Client: Which surface of the target, the putative hydro-lyase Rxyl_2409, does this 92-residue minibinder cover?

The target sequence: MGAPGAAEARERIRRGEHAGPTAGLAPGYAQANLVILPEEHALDFLRFCVRNPKPCPLLEVTDTGSPVPRTLAPGADLRTDVPRYRVYERGKLVEEPADILPRWRGDLVCFLLGCSFTFERALLAAGLRLAHVEQGRNVPMYVTNRRCAPSGPFAGPLVVSMRPYRPEEVPRAVSVSARYPAMHGAPVHVGRPEALGIKDLGRPDFGDAVILGEGEIPVFWACGVTPQAVALQAGLPLVITHSPGHMFVTDRRDAEYEV

The starting binder: MFEEKFERFLKFFKEVGMVDDSEEAEEFEEIVVESGDSEFFEILRVLEQFAEEIDELEEESKKKYKKSAREELLEFFKKAKRRFRRRRRRRR

This is the structural model for those sequences.
């Protein structure tokens, strides 16, 4: 029996039959981050993403009031097809529901952004390890001293994720991930965490610390937490995101994003 | 301007054995500048950024890194060269 395809996975999510994280669900299909906010702020957020493409690789932006991602999954409903959502009012988490039908408004715009799962699967296929996966941990993420280019109320530091590699593995990790610009692309920095203002790799701002092997150096990618954090920091009356690890499963295959 | 960024890339290319003389440097410059391959530029930038740490590595590690960097850069350079040549044909 094969694993379910993307549409079947979304149907199970819609019915509440899959409520957990989506890593490994619908193998071979890309998954996306979700940010939903009112049209009044949508142009500023769009500009923020365009100005900061590494942390904010836009895949699709819906028409105002439409919950249908016509490009990524025309049969889907963004209000029901993510296993768990986070609803924020004025930057404060107020609920974490299984659907957002009660919260839906005609002025909402949905932003679908690439996520690291696609390039991580490519790294594995290229023979590279994922330390956080091997250690049973969430990828470590760090707030850096690098500022994003602002747009309206959206401003803040770049957040990076870290994956360690031996020096001889670094060029391959760089080249493999670079082939997925729609999924964060190449790393933004290699080595020397202090250059990014990171004082202790053992104390990540998000996720879990990983143990570096002998001779391994940290490699840093722009992280999709960045656009989520700046959307929350803006203090909007309403922002809705997916819960961590509970992504939107698209009809697009990972391979379609390889350049 | 590209000239300052390109000079740093050229230095790195020499360190990894991709460019040995001025004629090769001119060819790489033409393809790199005109290819428009943003992914190639990102790879170059990241690997050049790491170059400051390469001298701190043990000699065997430096050798392995340089070999790996050369192999990956050659693969992406082939892609950039194909893109550059397609652009030239379309302009005719």
């Amino acid at each position: 029996m094969g694993a379910p395809g993307a549409a079947e996975a979304r149907e199970r999510i819609r019915r509440g039959e899959h409520a957990g994280p989506t890593a490994g669900l619908a193998p071979g299909y890309a998954q996306a981050n979700l940010v939903i906010l009112p049209e009044e702020h949508a142009l500023d957020f769009l500009r923020f993403c365009v100005r900061n493409p590494k942390p904010c690789p836009l895949l699709e932006v819906t028409d105002t009031g439409s919950p249908v991602p016509r490009t990524l999954a025309p049969g889907a409903d963004l209000r029901t097809d993510v296993p768990r959502y986070r609803v924020y009012e004025r930057g404060k988490l107020v609920e974490e529901p299984a659907d957002i039908l009660p919260r839906w408004r005609g002025d909402l715009v949905c932003f679908l952004l690439g996520c690291s799962f696609t390039f991580e699967r490519a790294l594995l296929a290229a023979g590279l390890r994922l330390a956080h996966v091997e250690q049973g941990r969430n990828v470590p993420m760090y707030v850096t001293n690098r500022r994003c280019a602002p747009s309206g109320p959206f401003a803040g530091p770049l957040v990076v994720s870290m994956r360690p590699y031996r020096p001889e593995e670094v060029p391959r990790a760089v080249s493999v991930s670079a082939r997925y610009p729609a999924m964060h692309g190449a790393p933004v920095h290699v080595g020397r965490p202090e250059a990014l203002g990171i004082k202790d790799l053992g104390r990540p701002d998000f996720g879990d610390a990983v143990i570096l092997g002998e001779g391994e150096i940290p490699v840093f990618w722009a992280c999709g937490v960045t656009p989520q954090a700046v959307a929350l920091q803006a203090g909007l009356p309403l922002v809705i995101t997916h819960s961590p690890g509970h992504m939107f499963v698209t009809d697009r295959r990972d391979a379609e994003y390889e350049v | 301007m590209f000239e300052e960024k390109f000079e740093r890339f050229l230095k790195f290319f020499k360190e990894v054995g991709m460019v040995d003389d001025s004629e090769e440097a001119e060819e790489f410059e033409e393809i790199v500048v005109e290819s428009g391959d943003s992914e190639f530029f990102e790879i170059l930038r990241v690997l050049e950024q790491f170059a400051e740490e390469i001298d701190e590595l043990e000699e065997e590690s430096k050798k392995k890194y340089k070999k790996s960097a050369r192999e990956e850069l050659l693969e992406f350079f082939k892609k950039a060269k194909r893109r550059f040549r397609r652009r030239r044909r379309r302009r005719r």

Consultant: It covers the target helix running from P167 to R179, the strand from V188 to V190, and nearby residues including K54, R192, I217 and V259. The binder's third and fourth helices supply most of the contacts, with nonpolar side chains flanked by charged ones. All structures and binding verdicts here come from computation, not measurement.

Client: The starting binder is our template, the design each candidate is made from and compared with. What does K64I, in helix 4, do?

Consultant: It is predicted to impair binding severely. Binder K64 lies against target E168, whereas the candidate cannot be placed reliably on the target. Isoleucine may suit that acidic neighbor poorly, but there are no dependable new contacts to judge from.

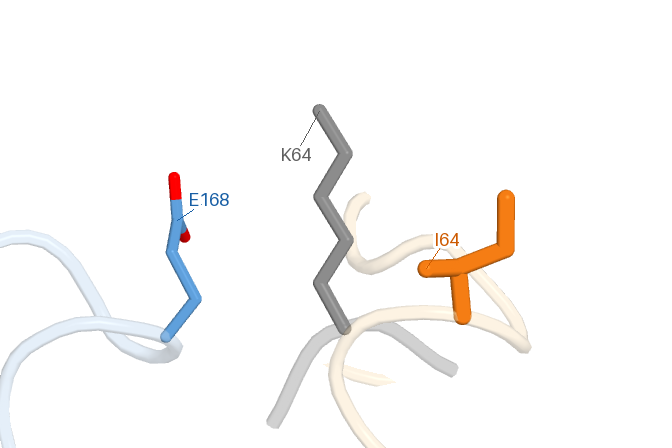
K64I is laid onto the earlier pose beside target E168, with the old side chain gray, the new one orange and the target's residues blue. Here and below, any dashes link polar atoms that lie close in one sampled model; the description keeps to bonds found in a majority of the models.

Client: How about F50I, in helix 3?

Consultant: Predicted binding diminishes sharply. Binder F50 touches target V190 and I217; isoleucine keeps V190 and picks up V170, but no longer reaches I217. Leaving that nonpolar residue less covered may be the cost.

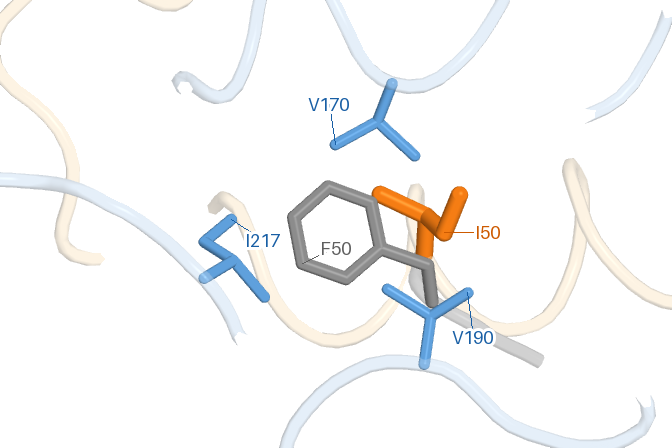
F50I is shown with target V170, V190 and I217.

Client: And Q49I in helix 3, together with L57W in the following loop?

Consultant: The pair is predicted to be deleterious. Binder Q49 rests against target H189 and hydrogen bonds to the V190 backbone, while isoleucine makes no lasting contact. The tryptophan keeps leucine's contact with target P167 and adds V190 and I217, as binder F50 loses I217. Other contacts shift too, including binder E56 nearing the similarly charged target E194, so neither edit can be blamed alone.

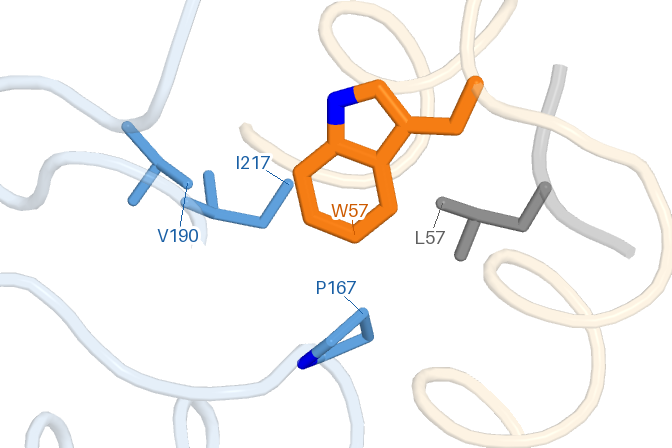
L57W is shown with target P167, V190 and I217.

Client: What happens with Q49E?

Consultant: It is predicted to be neutral, so the template keeps its glutamine. Glutamate gives up the contact with target H189 and the hydrogen bond to V190, which suggests that those interactions contribute little overall.

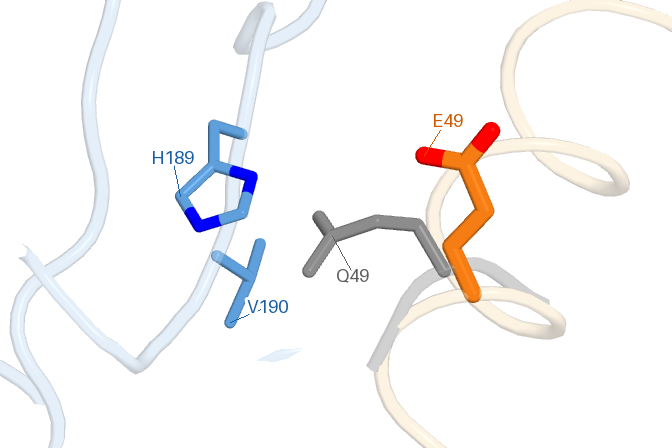
Q49E is shown with target H189 and V190.

Client: What about E56T, late in helix 3?

Consultant: This edit is predicted to be tolerated, with no gain, and is not kept. Binder E56 only grazes target R192, and threonine has no persistent partner, as one might expect of a peripheral position.

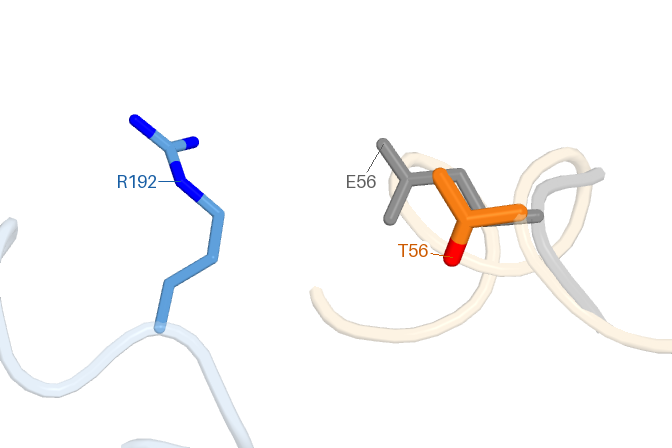
E56T is shown beside target R192.

Client: How does L57W fare alone?

Consultant: It is predicted to be highly damaging. Here tryptophan touches target P167 just as leucine does, without the wider reach it has alongside Q49I. Its bulk may be hard to accommodate, but the contacts do not explain so large a loss.

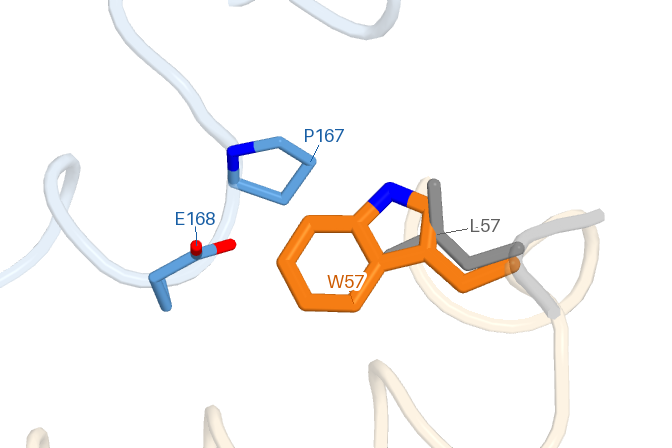
L57W is shown with target P167 and E168.

Client: Suppose V46I in helix 3 is combined with Y65Q in helix 4?

Consultant: Together they are predicted to diminish binding greatly. In the template, V46 sits against target V174 and P187, and Y65 against target P167 and P171. The candidate has no trustworthy bound arrangement. Isoleucine could crowd its site, and glutamine lacks the aromatic face that suits proline rings, but the two effects cannot be separated.

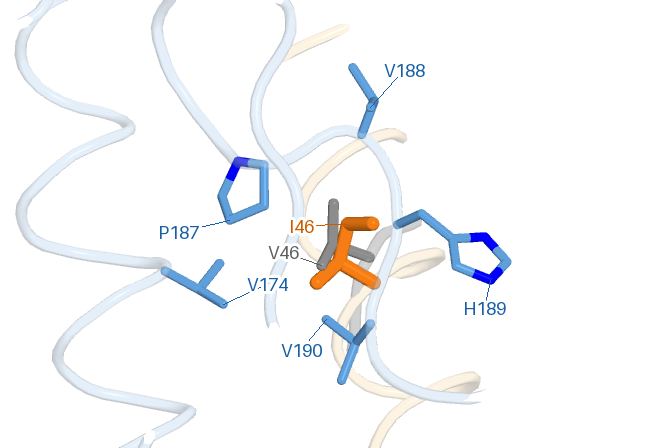
V46I is shown with target V174, P187, V188, H189 and V190.

Client: What does I43V do in helix 3?

Consultant: It is predicted to improve binding, and this candidate becomes the template. Binder I43 contacts target V174, S175 and A178, while valine, one carbon smaller, touches only V174. It may fit more comfortably against the target helix, though the contacts alone do not account for the gain.

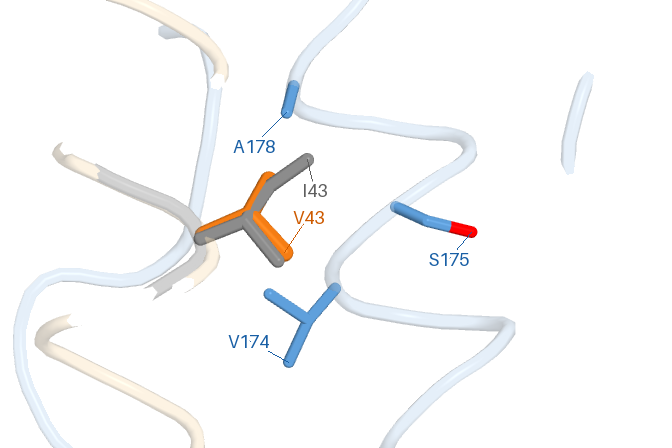
I43V is shown with target V174, S175 and A178.

Client: With V43 in place, what about E72R in helix 4?

Consultant: That is predicted to be strongly deleterious. Binder E72 lies against target P171, forms a salt bridge with R172 and hydrogen bonds to S175. Arginine still touches P171 and R172, but loses both polar interactions and sets positive charge beside positive charge, a likely source of the penalty.

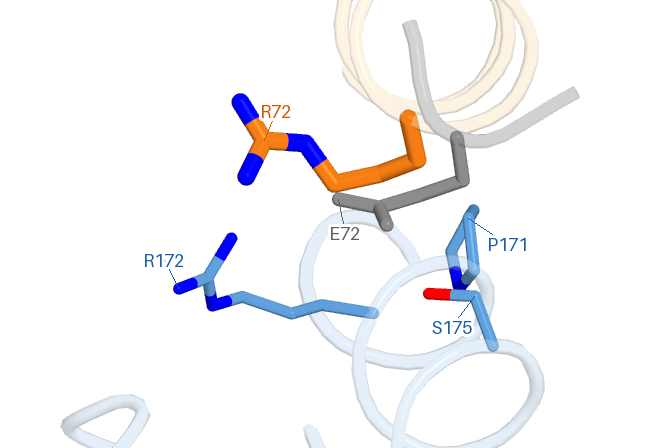
E72R is shown with target P171, R172 and S175.

Client: And E72K?

Consultant: Lysine is also predicted to impair binding heavily. It stays in contact with target P171, R172 and S175, yet the hydrogen bond disappears and like charges again replace the salt bridge. New polar contacts from binder E39 and R45 do not compensate. Both results point to a preference for negative charge here.

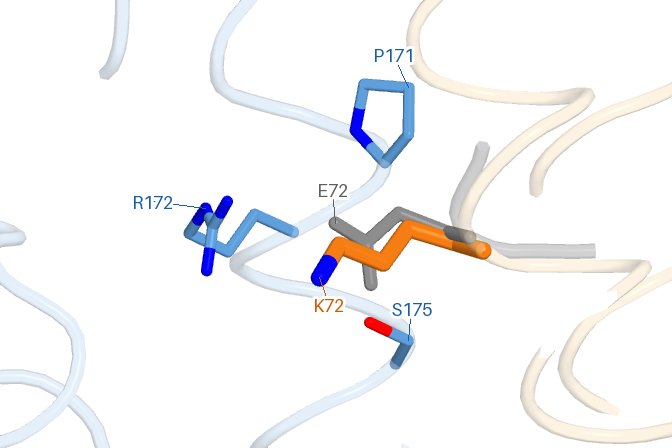
E72K is shown with target P171, R172 and S175.

Client: What comes of E53L, in helix 3?

Consultant: Binding is predicted to diminish. Binder E53 forms a salt bridge with target R192, whereas leucine meets I217 instead. Binder F50 also gains target P167 and V170, but the added nonpolar contact apparently does not repay the lost charge pair.

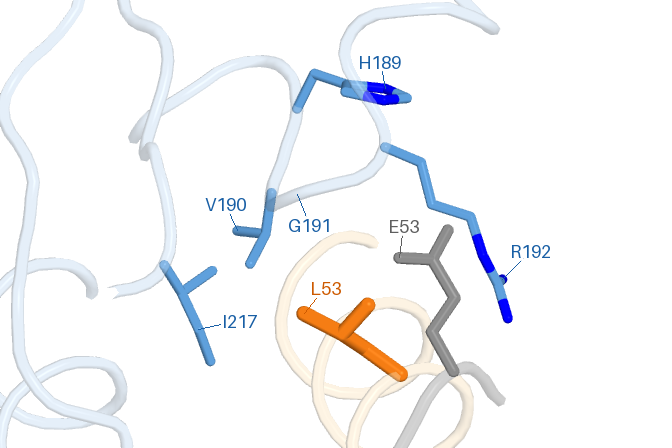
E53L is shown with target H189, V190, G191, R192 and I217.

Client: How do E39L in helix 3 and A69M in helix 4 work out together?

Consultant: The combination is predicted to be damaging. Binder position 39 touches target P181 and V259 before and after, and position 69 stays against target P171, so the contacts offer no clear cause. Methionine might crowd a site suited to alanine, or the lost charge might matter.

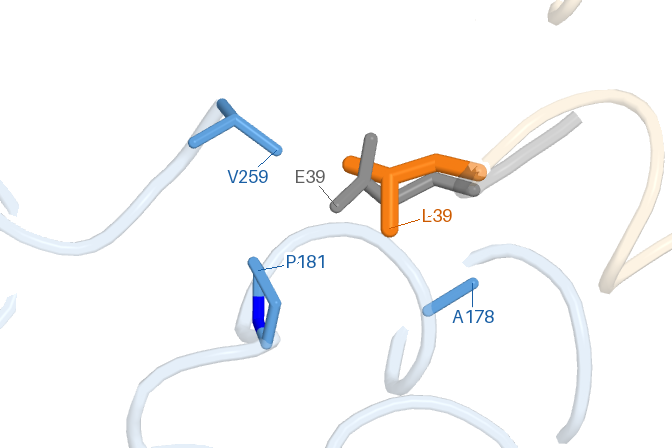
E39L is shown with target A178, P181 and V259.

Client: What about F50A with L57F?

Consultant: This pair is predicted to boost binding, and both edits join V43 in the template. Alanine keeps target V190 but relinquishes I217, while the new phenylalanine holds P167 and extends to I217. Binder I54 reaches I217 as well. Unlike F50I, the pair keeps that residue covered, so relocating the aromatic ring may give a better fit. Neither edit is isolated, so the credit belongs to the combination.

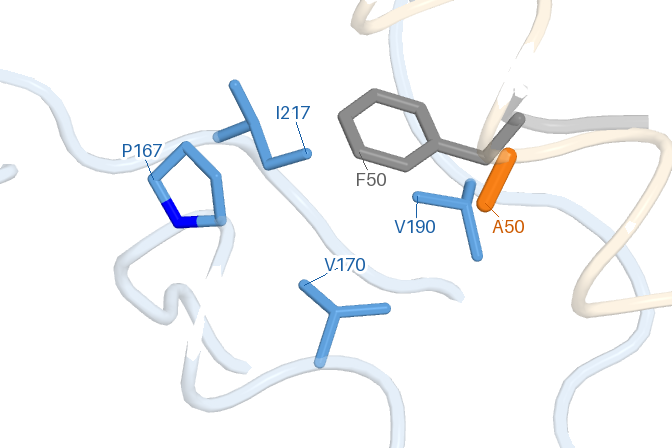
F50A is shown with target P167, V170, V190 and I217.

Client: And F76V, in helix 4?

Consultant: It is predicted to be beneficial and is carried forward. Binder F76 lies against target S175, A178 and R179, while valine makes no sustained contact, and binder E39 also loses target V259. Lost contacts do not explain a gain, though a large ring may be an awkward match for this partly polar patch.

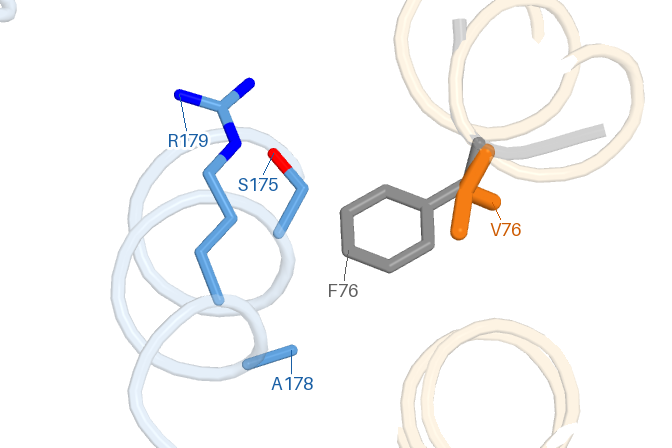
F76V is shown with target S175, A178 and R179.

Client: Which design comes out best overall?

Consultant: The one carrying I43V, F50A, L57F and F76V. It is predicted to bind far better than the starting design, and its interface is modelled with confidence.

Its sequence: MFEEKFERFLKFFKEVGMVDDSEEAEEFEEIVVESGDSEFFEVLRVLEQAAEEIDEFEEESKKKYKKSAREELLEVFKKAKRRFRRRRRRRR

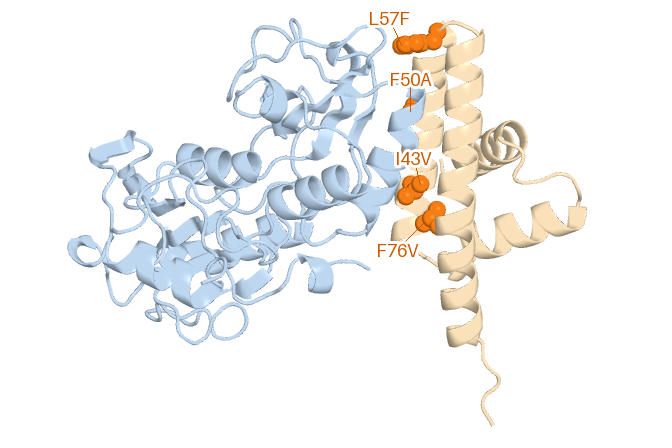
The whole final complex is shown with the target pale blue, the binder pale orange and the side chains that differ from the start as orange spheres.

Client: So what does this target want from a binder?

Consultant: The predictions favor a nonpolar center of well-matched sizes. Binder V43, V46 and L47 gather around target V174, while binder Y65 and A69 cover target P171. A small A50 paired with an aromatic F57 serves target V190, P167 and I217. Around this center, the predictions favor glutamates at binder positions 72 and 53, facing target R172 and R192, and lysine at 64 beside target E168. Binder E42 and S68 also keep polar links to target K54 and E168, respectively, although no edit tests them.

The predictions argue against positive charge at binder position 72, nonpolar replacements at 53 or 64, tryptophan at 57, and F50I alone. V46I with Y65Q and E39L with A69M are disfavored as pairs. Positions 49 and 56 allow some polar variation, and at 43 and 76 valine is favored over the larger original, even though it touches less of the target.